Side-chain swaps in a nanobody against the KH-like domain of Der

Target, the KH-like domain of the GTPase Der from Heliobacterium modesticaldum: RRISTSVLNELLADIQRVTPAPTDRGRRLKILFVTQTAVKPPTFVFFVNDEDLFHFSYRRHVENRFRETFGFEGVPMRFFIRERE

Starting nanobody, numbered sequentially along its chain: QVQLQESGGGLVEAGGSLRLSCLGSGLVSSLIEMGWFRQAPGKEREFVASIVLITGTTNYADSVKGRFTISRDNAKNTVYLQMSSLKPEDTAVYYCAGRFKRGYTVWGQGTQVTVSS

This is the structural model for those sequences.
């Protein structure tokens, strides 16, 4: 199943607005953009300001929101992270 | 590549303590963050605790805050989870995880923790 980039980015913005990422030594993760690159399994690439800030705890939160919103419960998903200036 | 090996699981009474260890071997300098997840029978794997290896920043699930402490020994490439005030609800298989660049994650085999009432 493929989800449009605009829908993905609407959810991403809502996730970060409702639950901002925690800071790490005065720096905060910003997830700038997400796109879906595959469907079997659903594969997403997140573009961030600093991938070292994308801690397990916040990544799990984002993954759970994607599963709940798009009906991927029990579906293996792949999440990849890229830095962007 | 990196391999992760957990140890320290077992049977303990409620209110007791256990210390889990996760030994990393291989190209361990490429790890960014290490942490612990757990999976109880019939449930999805859930986040427990993590530590960012360069900064020492720790994160905990709300259900374990104040009871569990994650720490590291960089000289031994080992991460520990000190579990205290254990409850039957903490019973699960505990998995060590390591995060690399680009979101790649490696998992250990798991160690059973059983908390009796």
């Amino acid at each position: 199943r493929r989800i449009s980039t605009s829908v993905l980015n609407e959810l991403l913005a809502d996730i970060q607005r409702v639950t901002p990422a925690p800071t790490d030594r005065g720096r905060r993760l910003k997830i700038l953009f997400v796109t879906q690159t595959a469907v079997k399994p659903p594969t997403f690439v997140f573009f961030v300001n600093d991938e070292d800030l994308f801690h397990f705890s916040y990544r799990r939160h984002v993954e759970n929101r994607f599963r709940e919103t798009f009906g991927f419960e029990g579906v293996p998903m792949r999440f990849f992270i890229r830095e962007r200036e | 590549q990196v391999q992760l090996q957990e140890s320290g699981g077992g049977l303990v009474e409620a209110g007791g303590s256990l210390r889990l260890s996760c030994l990393g071997s291989g190209l361990v300098s490429s790890l960014i963050e290490m942490g612990w997840f757990r999976q109880a029978p019939g449930k999805e794997r859930e986040f427990v605790a993590s530590i960012v290896l360069i900064t020492g920043t720790t994160n905990y699930a709300d259900s374990v805050k104040g009871r569990f402490t994650i720490s590291r020994d960089n000289a031994k490439n080992t991460v520990y989870l000190q579990m205290s005030s254990l409850k039957p609800e903490d019973t699960a298989v505990y998995y060590c995880a390591g995060r690399f660049k680009r979101g790649y994650t490696v998992w250990g085999q798991g160690t059973q923790v059983t908390v009796s009432s």

All structures and changes in binding described here were predicted by computer, and none was measured.

1. Swapping the binder's arginine 102 to tyrosine, in CDR3, was predicted to be harmless but brought no gain. Both residues made backbone hydrogen bonds with target Glu51 and Ile81. Tyrosine packed against target Arg82, where arginine had placed a like charge, yet this apparent relief made little difference. The starting design remained the incumbent.

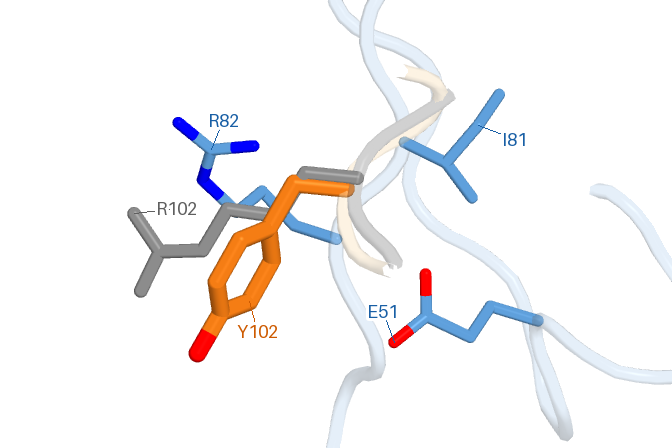
Arginine 102 to tyrosine beside target Glu51, Ile81 and Arg82, with the old side chain gray, the new one orange and target residues blue. Dashes in these pictures mark polar contacts in a single prediction; some don't hold up in repeat predictions, and the text doesn't count them.

2. Serine 50 to alanine in CDR2, together with arginine 102 to phenylalanine, was predicted to be harmful. The binder's Ser50 had rested against target Phe56, and the candidate had no reliable binding pose. Phenylalanine closely resembles the tolerated tyrosine, which cast some suspicion on losing the serine hydroxyl, but neither swap was tested alone.

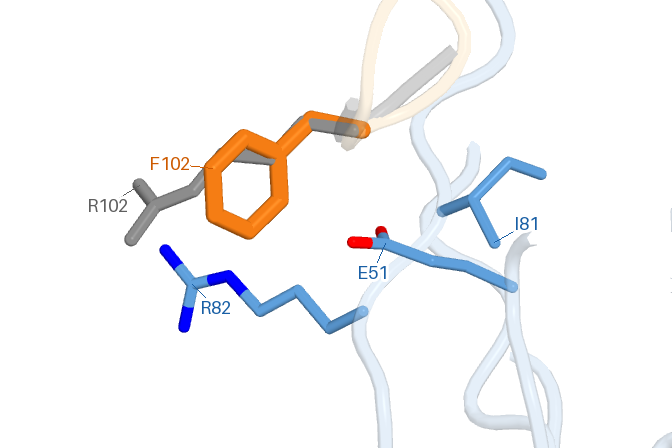
Arginine 102 to phenylalanine, with target Glu51, Ile81 and Arg82.

3. Threonine 55 to serine in CDR2, with lysine 101 to arginine and tyrosine 104 to leucine in CDR3, left predicted binding about unchanged. Serine kept the contact with target Arg25 and added a hydrogen bond to target Asp24. Arginine extended the salt bridging from target Glu51 to Asp52 and Glu83, and leucine met target Phe80, where tyrosine had lacked a steady partner. The added contacts brought no net benefit, and the swaps were dropped.

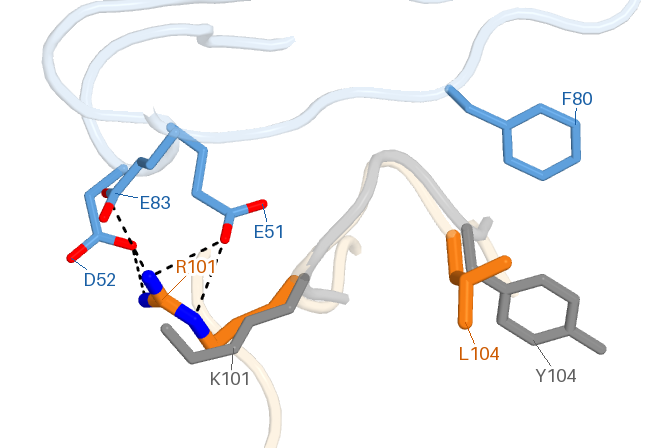
Lysine 101 to arginine and tyrosine 104 to leucine, with target Glu51, Asp52, Phe80 and Glu83.

4. On its own, valine 52 to leucine in CDR2 was predicted to be harmful. Valine had packed against target His55, whereas leucine left the binder's placement uncertain. The longer side chain probably needed more room than this spot offered.

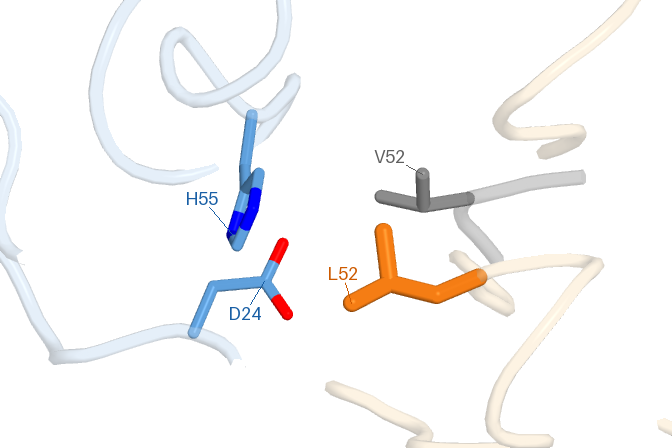
Valine 52 to leucine, with target Asp24 and His55.

5. Glycine 98 to leucine, at the base of CDR3, was predicted to be very harmful. Glycine had only grazed target Phe56, and the candidate did not dock convincingly. A side chain here may have crowded that ring or disturbed a loop shape that depended on glycine.

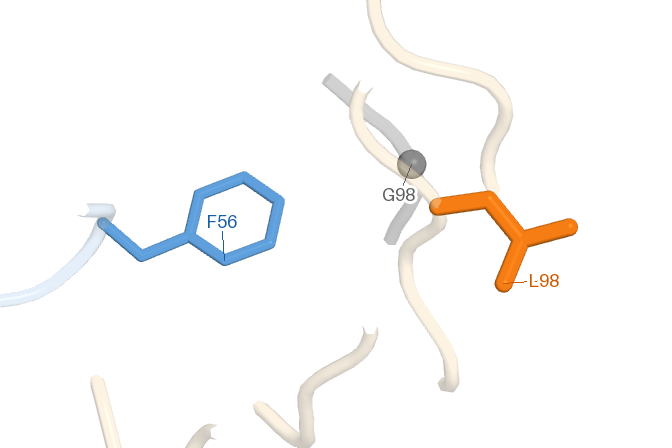
Glycine 98 to leucine, with target Phe56.

6. The next candidate combined glutamate 33 to tyrosine in CDR1, threonine 57 to arginine in CDR2 and alanine 97 to tryptophan in CDR3, and was predicted to be severely harmful. The binder's Glu33 and Ala97 had both lined target Phe56, with Glu33 also hydrogen bonding to its backbone, while Thr57 had bonded to target Asp24. No dependable pose remained. Two large rings may have filled the space that Phe56 needed.

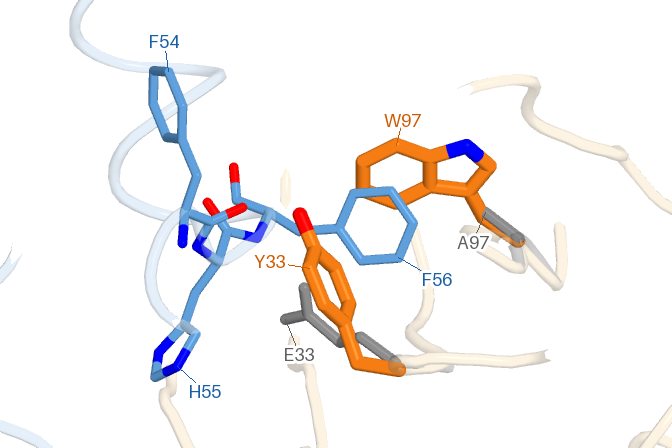
Glutamate 33 to tyrosine and alanine 97 to tryptophan, laid onto the incumbent's pose, with target Phe54, His55 and Phe56.

7. Three CDR3 swaps, alanine 97 to leucine, lysine 101 to leucine and arginine 102 to lysine, were together predicted to be very harmful. Leucine could not reproduce the salt bridge from the binder's Lys101 to target Glu51, and position 97 again put more bulk beside target Phe56. Either might explain the lack of a trustworthy pose, though the lysine swap could not be cleared.

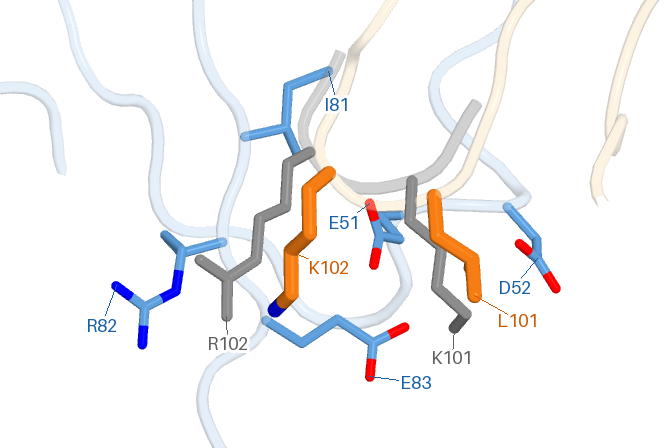
Arginine 102 to lysine and lysine 101 to leucine, laid onto the incumbent's pose, with target Glu51, Asp52, Ile81, Arg82 and Glu83.

8. Pairing lysine 101 to glycine with glycine 103 to leucine was also predicted to be highly harmful, and no clear pose emerged. The first removed the charge facing target Glu51. The second added bulk where the binder's backbone had hydrogen bonded to target Arg59, an approach that may have required glycine's small size.

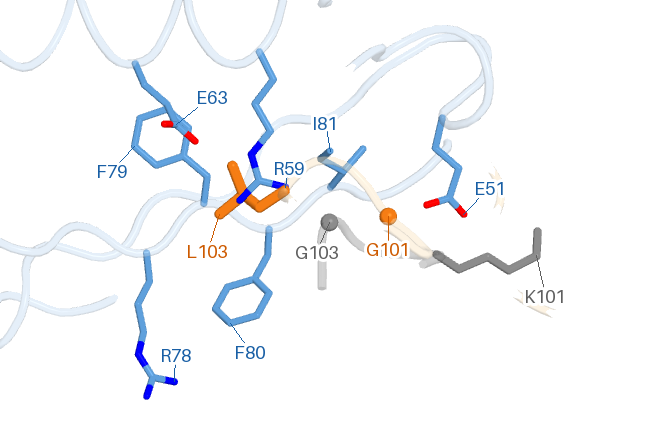
Lysine 101 to glycine and glycine 103 to leucine, laid onto the incumbent's pose, with target Glu51, Arg59, Ile81 and neighbors.

9. Isoleucine 32 to leucine in CDR1, with lysine 101 to arginine and threonine 105 to isoleucine in CDR3, was predicted to be helpful. Leucine largely withdrew from target Asp52, and arginine lay against target Glu51 without the earlier salt bridge. Isoleucine kept threonine's contact with target Phe56 and also reached target Arg59. A more hydrophobic neighbor for the ring was a plausible benefit, but the credit could not be divided. All three swaps entered the new incumbent.

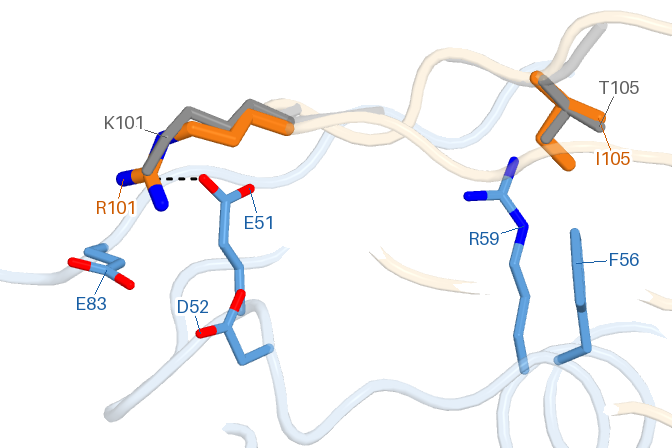
Threonine 105 to isoleucine and lysine 101 to arginine, with target Glu51, Asp52, Phe56, Arg59 and Glu83.

10. Changing the new isoleucine 105 to arginine was predicted to be very harmful. The packing against target Phe56 and Arg59 gave way to an uncertain pose. A long, positive side chain probably suited neither the hydrophobic ring nor the like charge beside it.

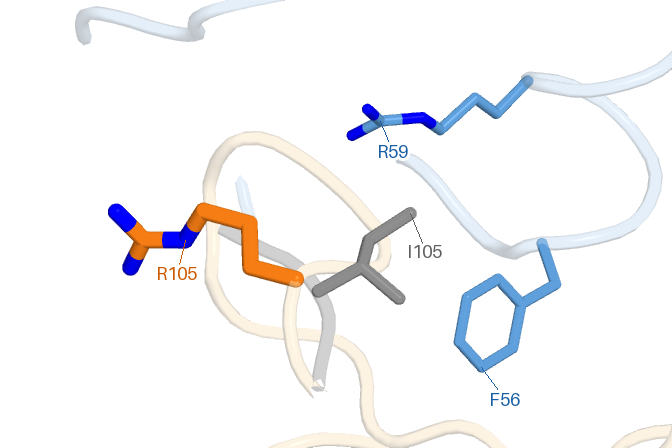
Isoleucine 105 to arginine, laid onto the incumbent's pose, with target Phe56 and Arg59.

11. Glutamate 33 to threonine, with arginine 99 to tyrosine in CDR3, was predicted to be severely harmful and yielded no credible complex. The binder's Arg99 had hydrogen bonded to the backbone of target Glu51, Asp52 and Phe54 while lying against Phe56. Tyrosine could hardly replace that array of donors, and threonine was probably too short to reach the target backbone as glutamate had.

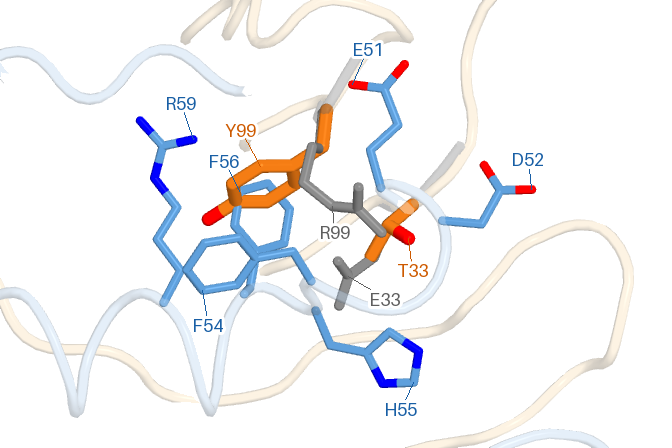
Arginine 99 to tyrosine and glutamate 33 to threonine, laid onto the incumbent's pose, with target Glu51, Asp52, Phe54, His55, Phe56 and Arg59.

12. A candidate carrying threonine 57 to serine, arginine 99 to threonine and glycine 103 to leucine was predicted to be very harmful. It could not be placed reliably on the target. Serine retained a hydroxyl that could serve target Asp24, so the likelier causes were the loss of arginine's backbone bonds and the added bulk near target Arg59.

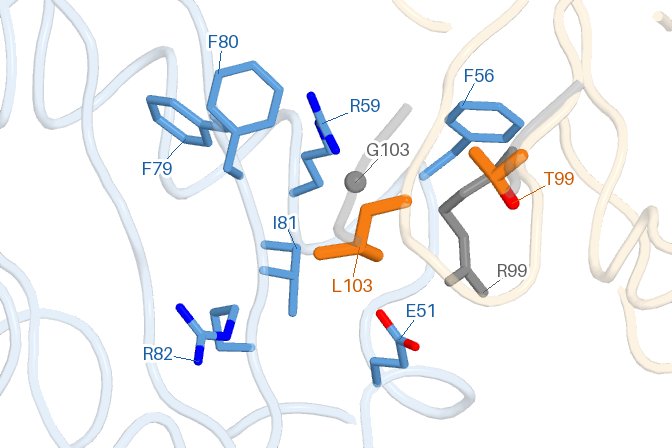
Glycine 103 to leucine and arginine 99 to threonine, laid onto the incumbent's pose, with target Glu51, Phe56, Arg59, Ile81 and neighbors.

13. Arginine 102 to valine, alone, was predicted to be highly harmful, and the pose became unreliable. This position had bonded to target Glu51 and Ile81 through its backbone, so the lost contacts did not directly explain the result. Unlike arginine and tyrosine, valine branches next to the main chain, which may have disfavored the required loop shape.

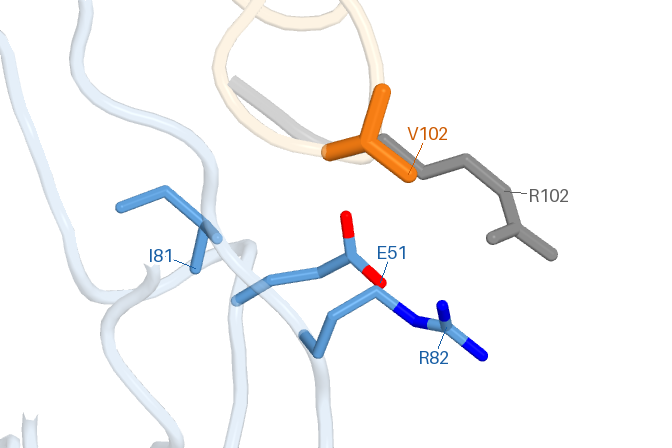
Arginine 102 to valine, with target Glu51, Ile81 and Arg82.

14. Valine 52 to proline, combined with arginine 102 to tyrosine, was predicted to be helpful, and this candidate became the incumbent. Proline still packed against target His55, and tyrosine preserved both backbone bonds. Elsewhere, the binder's Leu32 gained contact with target Glu51, while its Asn59 lost a hydrogen bond to target His55. Compact proline may have steadied CDR2, but tyrosine's earlier neutral result came from a different background, so neither swap could take sole credit.

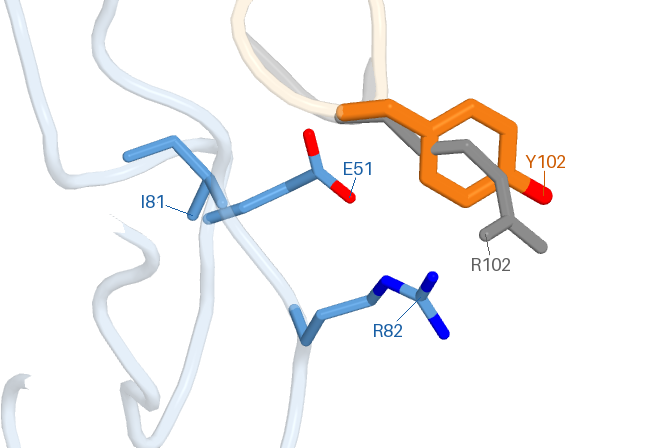
Arginine 102 to tyrosine, with target Glu51, Ile81 and Arg82.

15. Glutamate 33 to lysine with arginine 99 to lysine was predicted to be very harmful, with no convincing pose. The first reversed the charge of a residue bonded to the backbone of target Phe56. The second kept its charge but lost the broad guanidinium group, which was probably better able to span several target carbonyls.

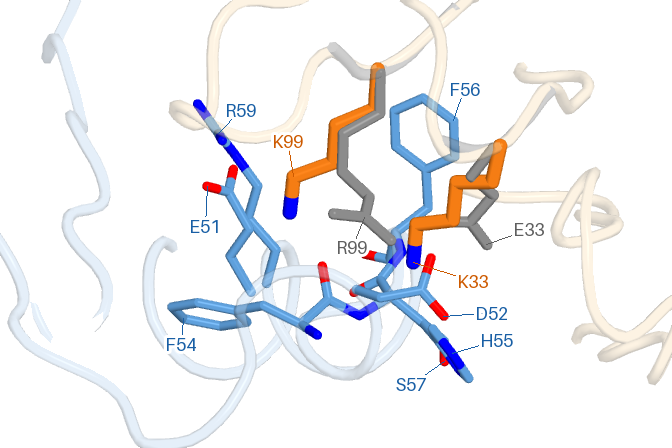
Arginine 99 to lysine and glutamate 33 to lysine, laid onto the incumbent's pose, with target Glu51, Asp52, Phe54, His55, Phe56 and neighbors.

16. The single CDR2 swap of isoleucine 54 to arginine was predicted to be helpful. Isoleucine had only brushed target Arg25 and Asp52, whereas arginine packed against Asp52 and formed a salt bridge with it. Its reach and charge apparently turned an underused position into a partner for this acidic patch. The swap joined the incumbent.

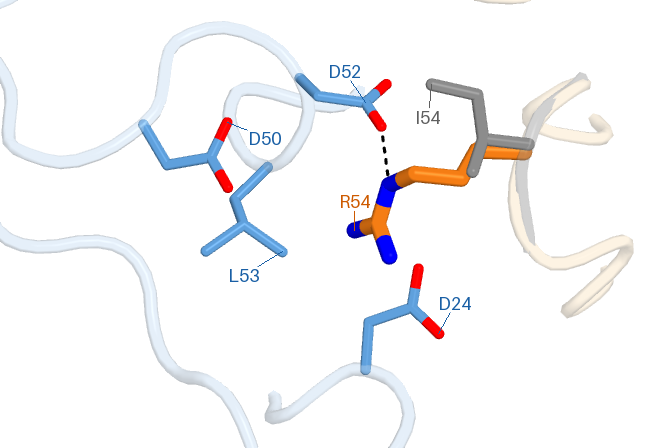
Isoleucine 54 to arginine, with target Asp24, Asp50, Asp52 and Leu53.

17. Tyrosine 102 to proline and tyrosine 104 to valine were jointly predicted to be severely harmful. Proline, which has no backbone NH and restricts the chain, lost the bonds to target Glu51 and Ile81. Valine lost the contact that tyrosine had by then made with target Phe80. The binder's Thr55 and Thr57 also released target Asp24, while its framework Glu44 found target Arg67 and Gly74, suggesting that the whole binder had shifted.

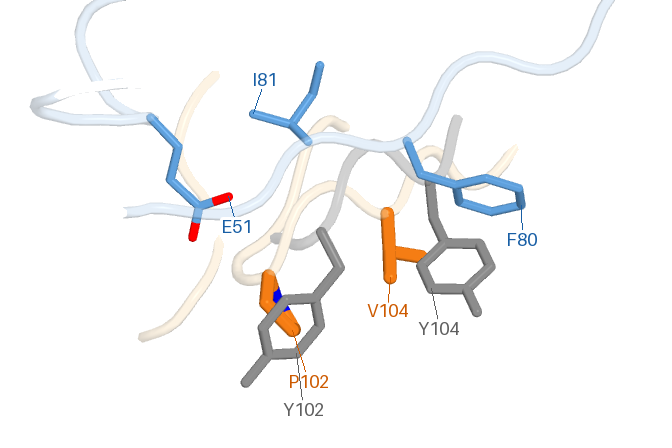
Tyrosine 102 to proline and tyrosine 104 to valine, with target Glu51, Phe80 and Ile81.

18. Serine 50 to methionine, threonine 55 to lysine and isoleucine 105 to tyrosine made up a candidate predicted to be very harmful. The binder's Ser50 and Ile105 had both touched target Phe56, and Thr55 had hydrogen bonded to target Asp24 and Arg25. All three replacements were larger, so crowding may explain why no firm pose was found.

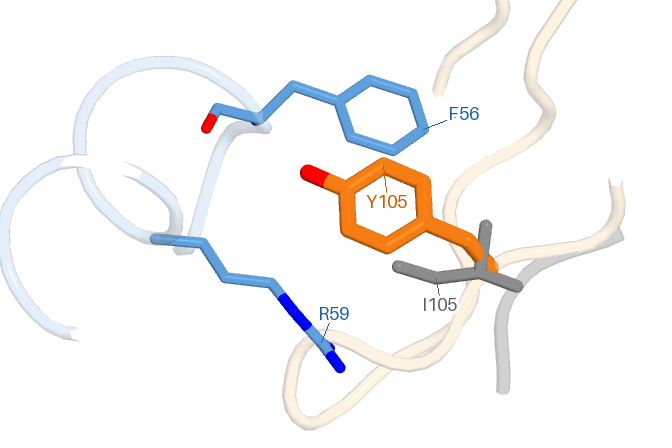
Isoleucine 105 to tyrosine, laid onto the incumbent's pose, with target Phe56 and Arg59.

19. Threonine 57 to phenylalanine was predicted to be harmful. The ring packed against target Asp24 and His55 but gave up threonine's hydrogen bond to Asp24. Nonpolar contact seemed a poor exchange for a hydroxyl beside a carboxylate, and the incumbent stayed.

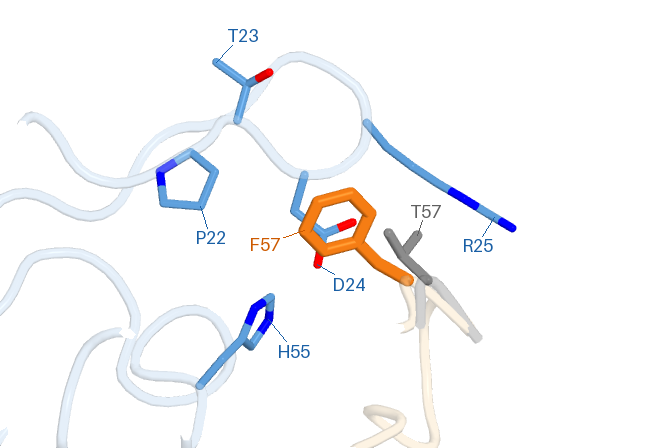
Threonine 57 to phenylalanine, with target Pro22, Thr23, Asp24, Arg25 and His55.

The best design was candidate 16, which had a confidently modelled interface and was predicted to bind far better than the start. It carried Leu32, Pro52, Arg54, Arg101, Tyr102 and Ile105.

Final sequence: QVQLQESGGGLVEAGGSLRLSCLGSGLVSSLLEMGWFRQAPGKEREFVASIPLRTGTTNYADSVKGRFTISRDNAKNTVYLQMSSLKPEDTAVYYCAGRFRYGYIVWGQGTQVTVSS

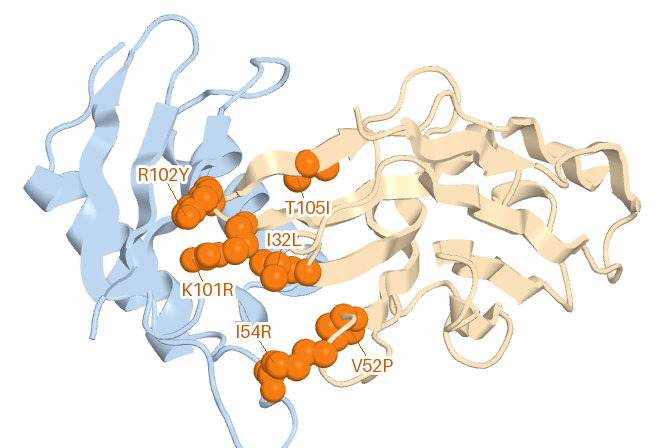
The whole final complex, with the target pale blue, the binder pale orange and side chains that differ from the start as orange spheres.

The predictions favored a close-fitting pocket for target Phe56, lined by the binder's Glu33, Phe37, Phe47, Ser50, Ala97, Arg99 and Ile105. They favored keeping positions 50 and 97 small, glycine at 98, and a moderate, uncharged side chain at 105. Glu33 and Arg99 also bonded to the target's backbone, and every candidate that replaced either fared badly, though always alongside other swaps.

Around that pocket, the predictions favored positive side chains at binder positions 54 and 101 facing target Asp52 and Glu51, a compact residue at 52 against target His55, and small hydroxyl residues at 55 and 57 for target Asp24. In CDR3, they favored tyrosine or arginine at 102 and glycine at 103, which preserved backbone bonds to target Glu51, Ile81 and Arg59. They argued against added bulk around target Phe56, positive charge at binder position 105, valine or probably proline at 102, and trading the hydrogen bond at 57 for nonpolar contact.